Interviewer: What surface does this 75-residue minibinder cover?

Designer: A mostly helical face of an ANK_REP_REGION domain-containing protein, where hydrophobic side chains lie among charged ones. All structures and binding outcomes here are computed estimates, not measurements.

Interviewer: The target sequence is: MNNNKRKKLESGSNNIIARLLLRTPEQLKLYCKLLDNEKKQDLYQKVLKEMRKNQEINQLKKLNKVAAVIEEAIEEERK

The starting binder is: MSRLEMLGIKLEAYLRIAVSLAEEAAEKNPGDKEKAEKAQKYYNLLKDVVGSFTMSDAEKARIYKDVIAKVKALQ

Predicted complex (target, then binder):
Amino acid sequence: MNNNKRKKLESGSNNIIARLLLRTPEQLKLYCKLLDNEKKQDLYQKVLKEMRKNQEINQLKKLNKVAAVIEEAIEEERK
Amino acid sequence: MSRLEMLGIKLEAYLRIAVSLAEEAAEKNPGDKEKAEKAQKYYNLLKDVVGSFTMSDAEKARIYKDVIAKVKALQ
């Protein structure tokens, strides 16, 4: 398998994703409120792209929770 | 990324989690046909969503509408 390729691709994307995964939902909500709509959308898409790559169920559950918080923040801004 | 593409990714994630949970429930209850059938139904829906990613937007919209309705019926 291409472990080196996977690590290289993940380091660029996973730095932001790894930081999001370390936060509580409350911390994520506060972080998202500081982002304008364009940056919220960009972050959301990055999380979804990571979900497409991920085959491990526990990690997928964590990513799905992060995506839900970001989606909620996007919806609150739209009112 | 389009709204349909994002919806497909969300449905795939939901269905992978739903299949995992339904398979676990069926494994813990051998002989429970309802749990086995539910797991099979979620798996078939997952295959539909995964197969949709190379399709046109019109086909994706049709498939995701159908999948959402069936998921609601399974809950």

With M6L, does the binder become less sticky toward the target?

Designer: Yes, it is predicted to be less sticky. M6, in the binder's first helix, rests against target Y44, Q45 and L48, while the leucine candidate has no reliable placement. A branched side chain may fit there less well than flexible methionine. The start remains the working design.

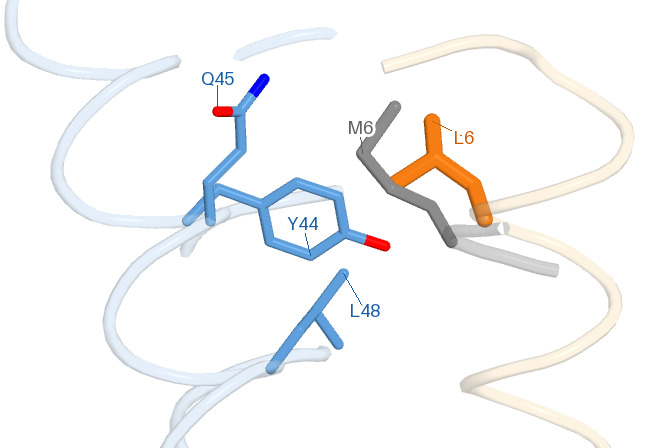
M6L beside target Y44, Q45 and L48, with the old side chain gray, the new one orange and target residues blue. Dashes in these pictures mark polar contacts in a single prediction; only those that persist from model to model count as bonds in the text.

Interviewer: Would I9R be preferred over the working design?

Designer: No, the working design is predicted to bind far better. Its I9 lies against target L48 and R52, and the arginine candidate cannot be placed with confidence. The swap probably spoils hydrophobic packing while bringing two positive charges together.

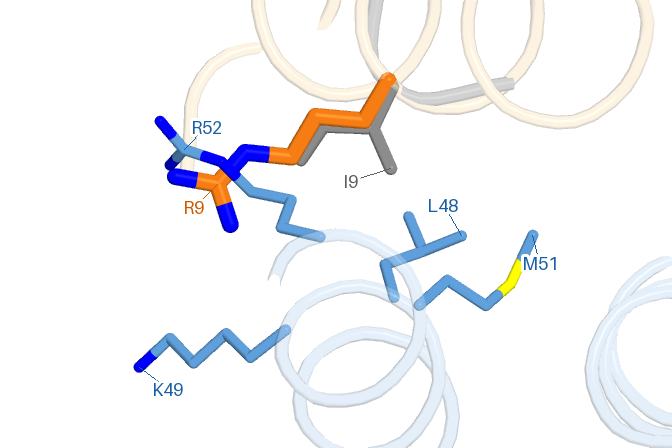
I9R laid onto the earlier pose, with target L48, K49, M51 and R52.

Interviewer: Is Y14Q predicted to be the better binder?

Designer: Yes, predicted better, so it is carried forward. Tyrosine at this first-helix position has no consistent partner, and glutamine only grazes target N64. A smaller polar residue may suit the interface edge, though so faint a contact explains little.

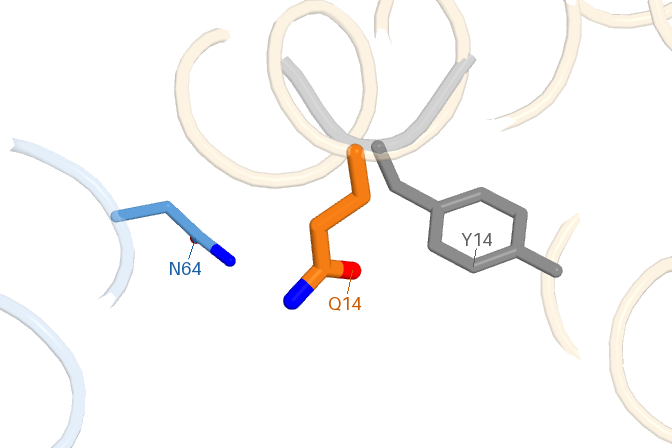
Y14Q beside target N64.

Interviewer: Does I9V cost us anything in binding?

Designer: No, predicted binding holds. Valine still meets target L48 and R52, so a smaller hydrophobic residue seems sufficient. Elsewhere, the binder's M1 backbone gains a hydrogen bond to target Q45, while its A13 loses contact with target L60. With no clear gain, I9 stays.

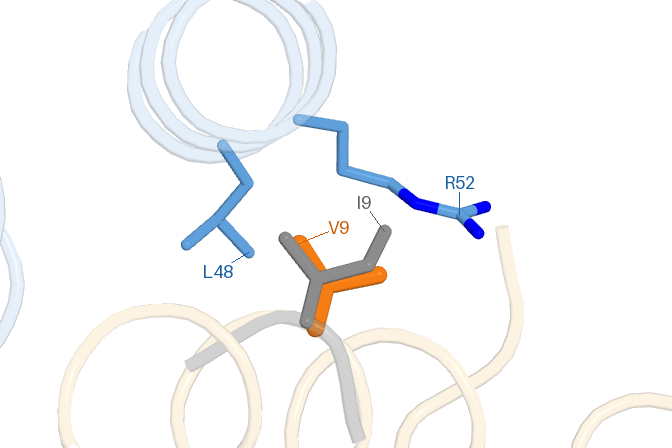
I9V beside target L48 and R52.

Interviewer: Does M1D make the binder less sticky?

Designer: Yes, far less sticky in the predictions. M1, in the binder's opening loop, leans on target K49, whereas aspartate finds no lasting contact despite its opposite charge. A salt bridge appears between binder E12 and target R52, but apparently cannot make up for the lost packing.

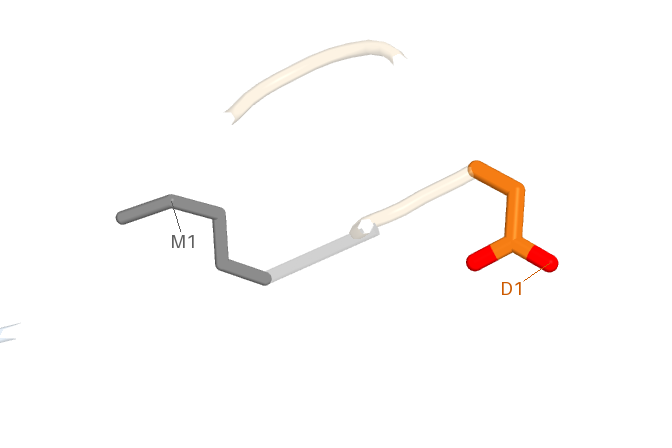
M1D with the old binder laid onto the new pose and no target residue close enough to draw.

Interviewer: Would I17S be preferred for engaging the target?

Designer: No, the working design is expected to bind far better. Its I17, further along the first helix, nestles among target L60, K61 and N64. Serine yields no dependable bound arrangement, probably because it is too small and polar to fill that space.

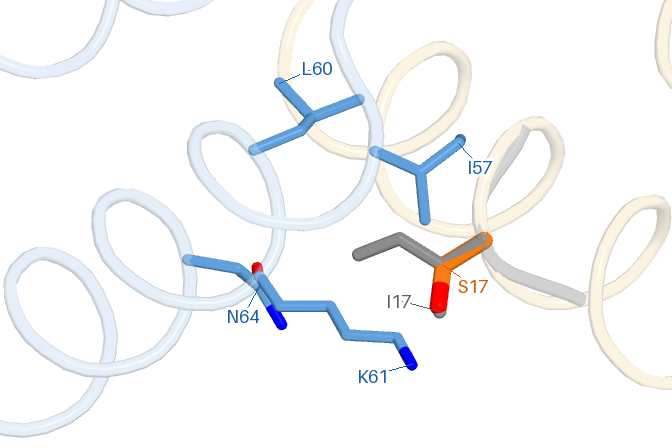
I17S laid onto the earlier pose, with target I57, L60, K61 and N64.

Interviewer: Is I17N predicted to bind better?

Designer: No, predicted far worse, again without a trustworthy placement. Asparagine is closer to isoleucine in size, which suggests that target L60 and the carbon stretch of K61 need a nonpolar partner as well as bulk.

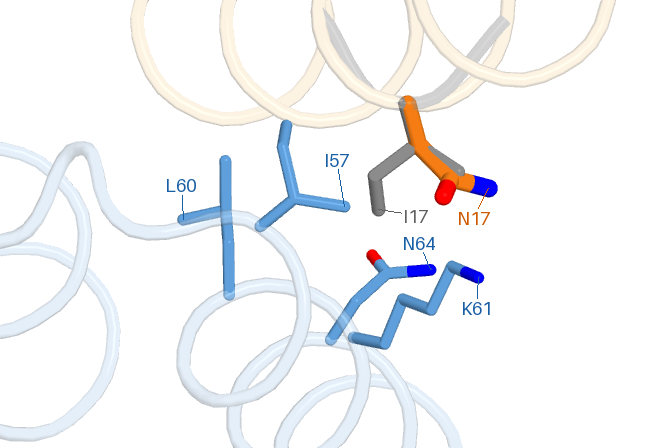
I17N laid onto the earlier pose, with target I57, L60, K61 and N64.

Interviewer: Does A13G cost any binding?

Designer: No, it gains predicted binding. Alanine presses on target L60, while glycine only brushes target M51 and L60. Meanwhile, binder E12 gains a salt bridge to target R52, and binder R16 a hydrogen bond to the target's M51 backbone. Glycine usually destabilizes helices, but losing the methyl may let this one settle closer. The working design becomes Y14Q/A13G.

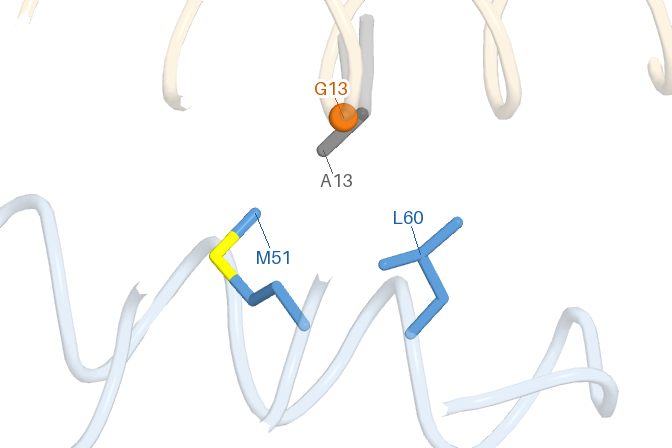
A13G beside target M51 and L60.

Interviewer: With R16Q, is the binder less sticky?

Designer: Yes, it is modelled as less sticky. Arginine reaches from the first helix to hydrogen-bond with the target backbone at M51 and N54, and also lies on target L60. Glutamine keeps only the packing, probably because it is too short to make those bonds.

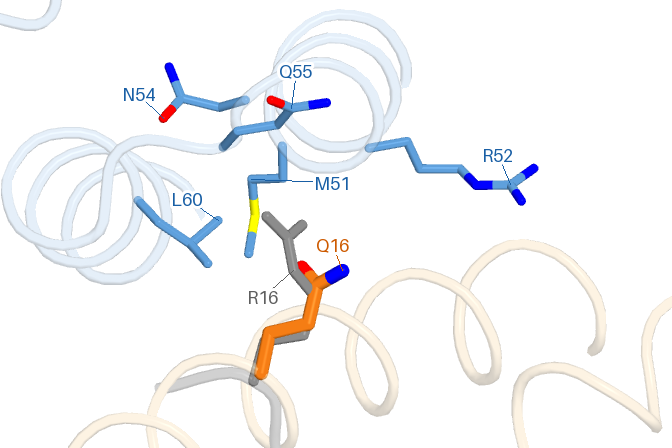
R16Q with target M51, R52, N54, Q55 and L60.

Interviewer: Would the S20A candidate be preferred?

Designer: No, neither is predicted to bind better. Both side chains sit against target I57, so the hydroxyl seems dispensable at this turn of the helix. The working design keeps serine.

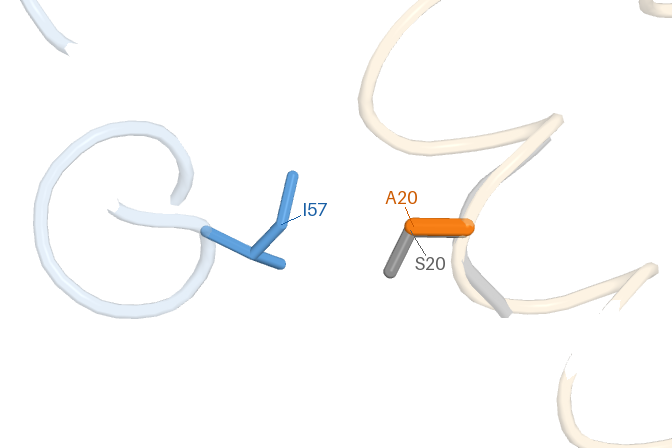
S20A beside target I57.

Interviewer: Is M1D predicted to be better now that A13G is present?

Designer: No, predicted far worse here too. Methionine now touches both Q45 and K49 on the target, and aspartate holds neither. A short, charged group seems a poor substitute for that long nonpolar chain in either background.

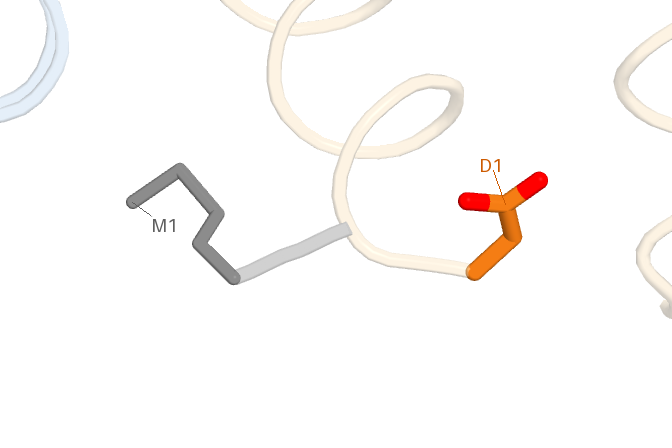
M1D with the old binder overlaid on the new pose and no target residue within drawing range.

Interviewer: Does L21D cost us anything?

Designer: No, modelled binding improves. Leucine at this first-helix position hardly reaches target K61, whereas aspartate forms a salt bridge with it. That charge pairing plausibly explains the gain, and the working design becomes Y14Q/A13G/L21D.

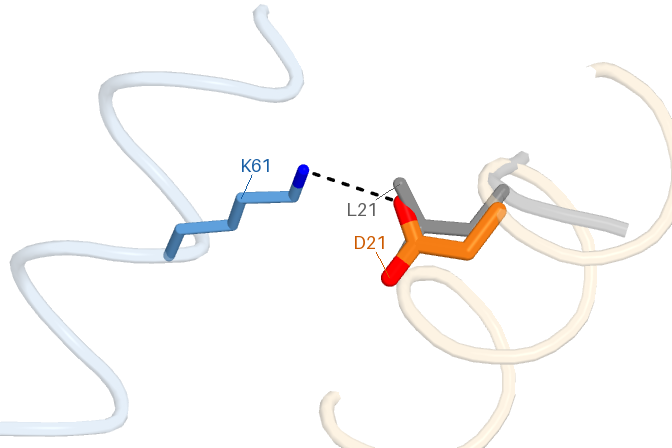
L21D beside target K61.

Interviewer: Does R16M leave the binder less sticky?

Designer: Yes, less sticky by prediction. Like glutamine, methionine keeps contact with target L60 but loses the hydrogen bonds to the target's M51 and N54 backbone. Together, the two swaps suggest that this site needs both reach and hydrogen-bond donors.

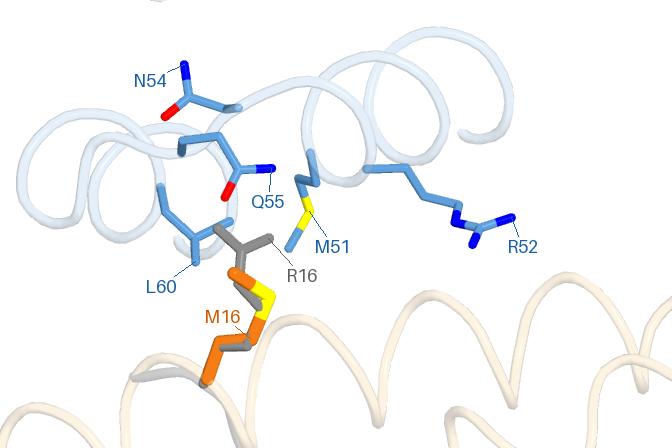
R16M with target M51, R52, N54, Q55 and L60.

Interviewer: Would Q14Y, restoring the tyrosine, be preferred?

Designer: No, the working design is computed to bind better. The light touch on target N64 disappears, although binder K10 gains packing against target E71. Glutamine is thus favored in both backgrounds, for reasons the contacts leave unclear.

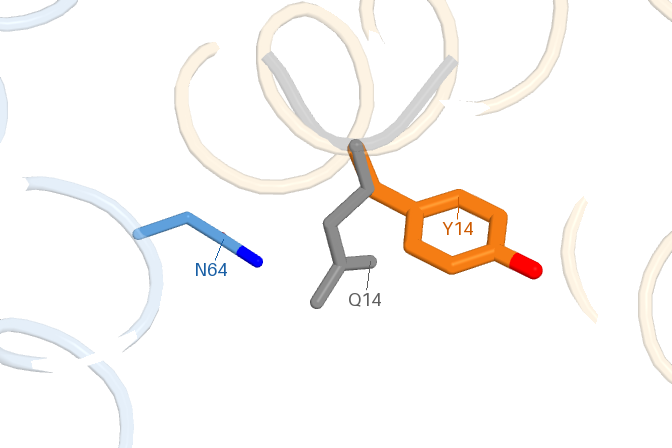
Q14Y beside target N64.

Interviewer: Is M1W predicted to be the better binder?

Designer: No, predicted worse. Tryptophan meets target Q45 and K49 just as methionine does, so the contacts alone don't explain it. Its rigid ring may conform less well to that surface.

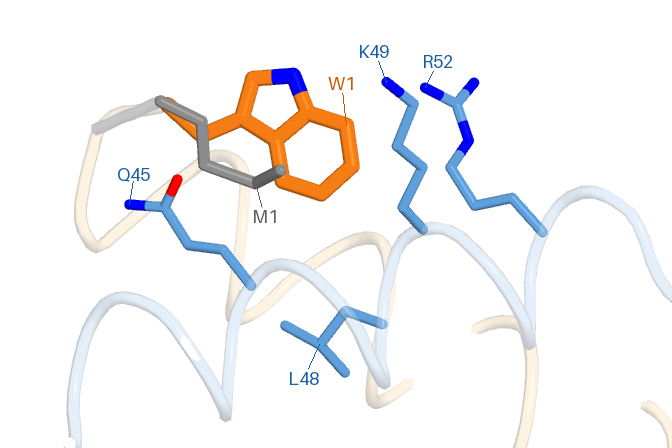
M1W with target Q45, L48, K49 and R52.

Interviewer: Is there a binding cost to R3P?

Designer: No, predicted binding holds. R3, at the start of the binder's first helix, sits near the like-charged target R78, and proline makes no persistent contact. Removing that possible repulsion brings no clear benefit, so R3 stays.

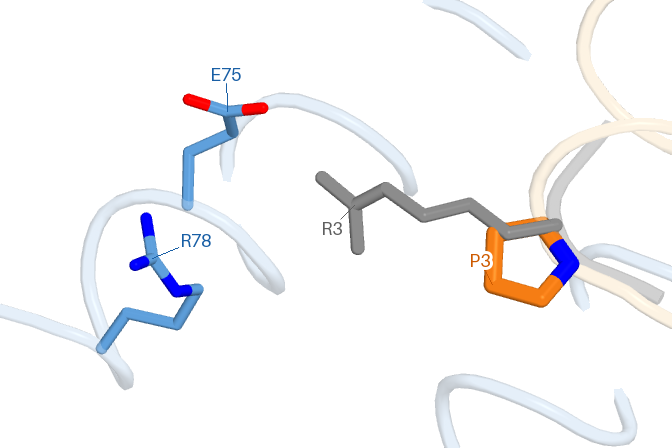
R3P with target E75 and R78.

Interviewer: With A25L, does the binder become less sticky?

Designer: No, it is expected to be about equally sticky. Neither residue engages the target steadily from this part of the first helix, so the added bulk presumably has nothing to grip. Alanine stays.

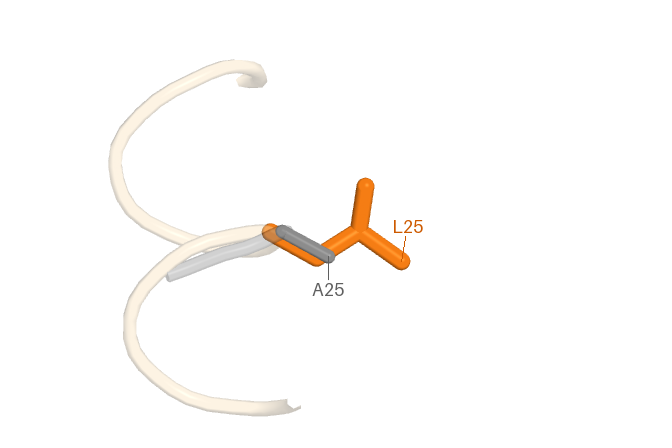
A25L, with no target residue near enough to draw.

Interviewer: Which design comes out best overall?

Designer: Y14Q/A13G/L21D, which is predicted to bind far better than the start and has a confidently modelled interface. Its sequence is: MSRLEMLGIKLEGQLRIAVSDAEEAAEKNPGDKEKAEKAQKYYNLLKDVVGSFTMSDAEKARIYKDVIAKVKALQ

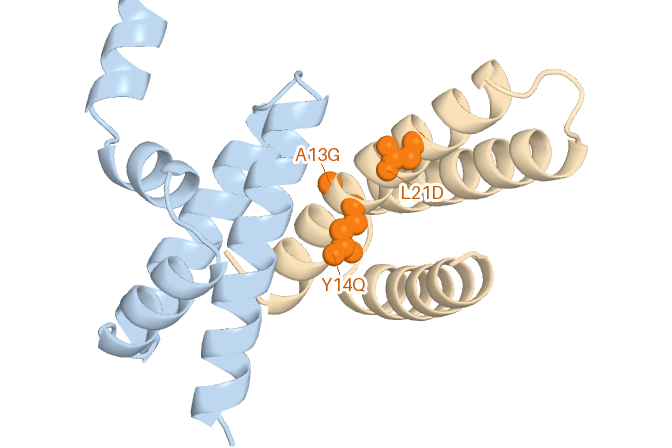
The whole final complex, with the target pale blue, the binder pale orange and the Y14Q/A13G/L21D changes as orange spheres.

Interviewer: So what does this target want from a binder?

Designer: The predictions favor one helix and its opening loop laying nonpolar side chains along the target. That means methionine at binder position 1 against target Q45 and K49, and another at 6 against target Y44, Q45 and L48. Position 9 takes isoleucine or valine against target L48 and R52, and 17 takes isoleucine against target L60, K61 and N64.

Around that strip, they favor arginine at 16 to reach the target backbone and aspartate at 21 to pair with target K61. Binder K10 and E12 form salt bridges with target E71 and R52 respectively, though no swap tests them. Glycine is preferred to alanine at 13, and glutamine to tyrosine at 14, while 3, 20 and 25 each tolerate the one swap tried.

To preserve predicted binding, avoid aspartate at 1, arginine at 9 and small polar residues at 17 above all. Tryptophan at 1, leucine at 6 and side chains at 16 that give up the backbone hydrogen bonds are also disfavored.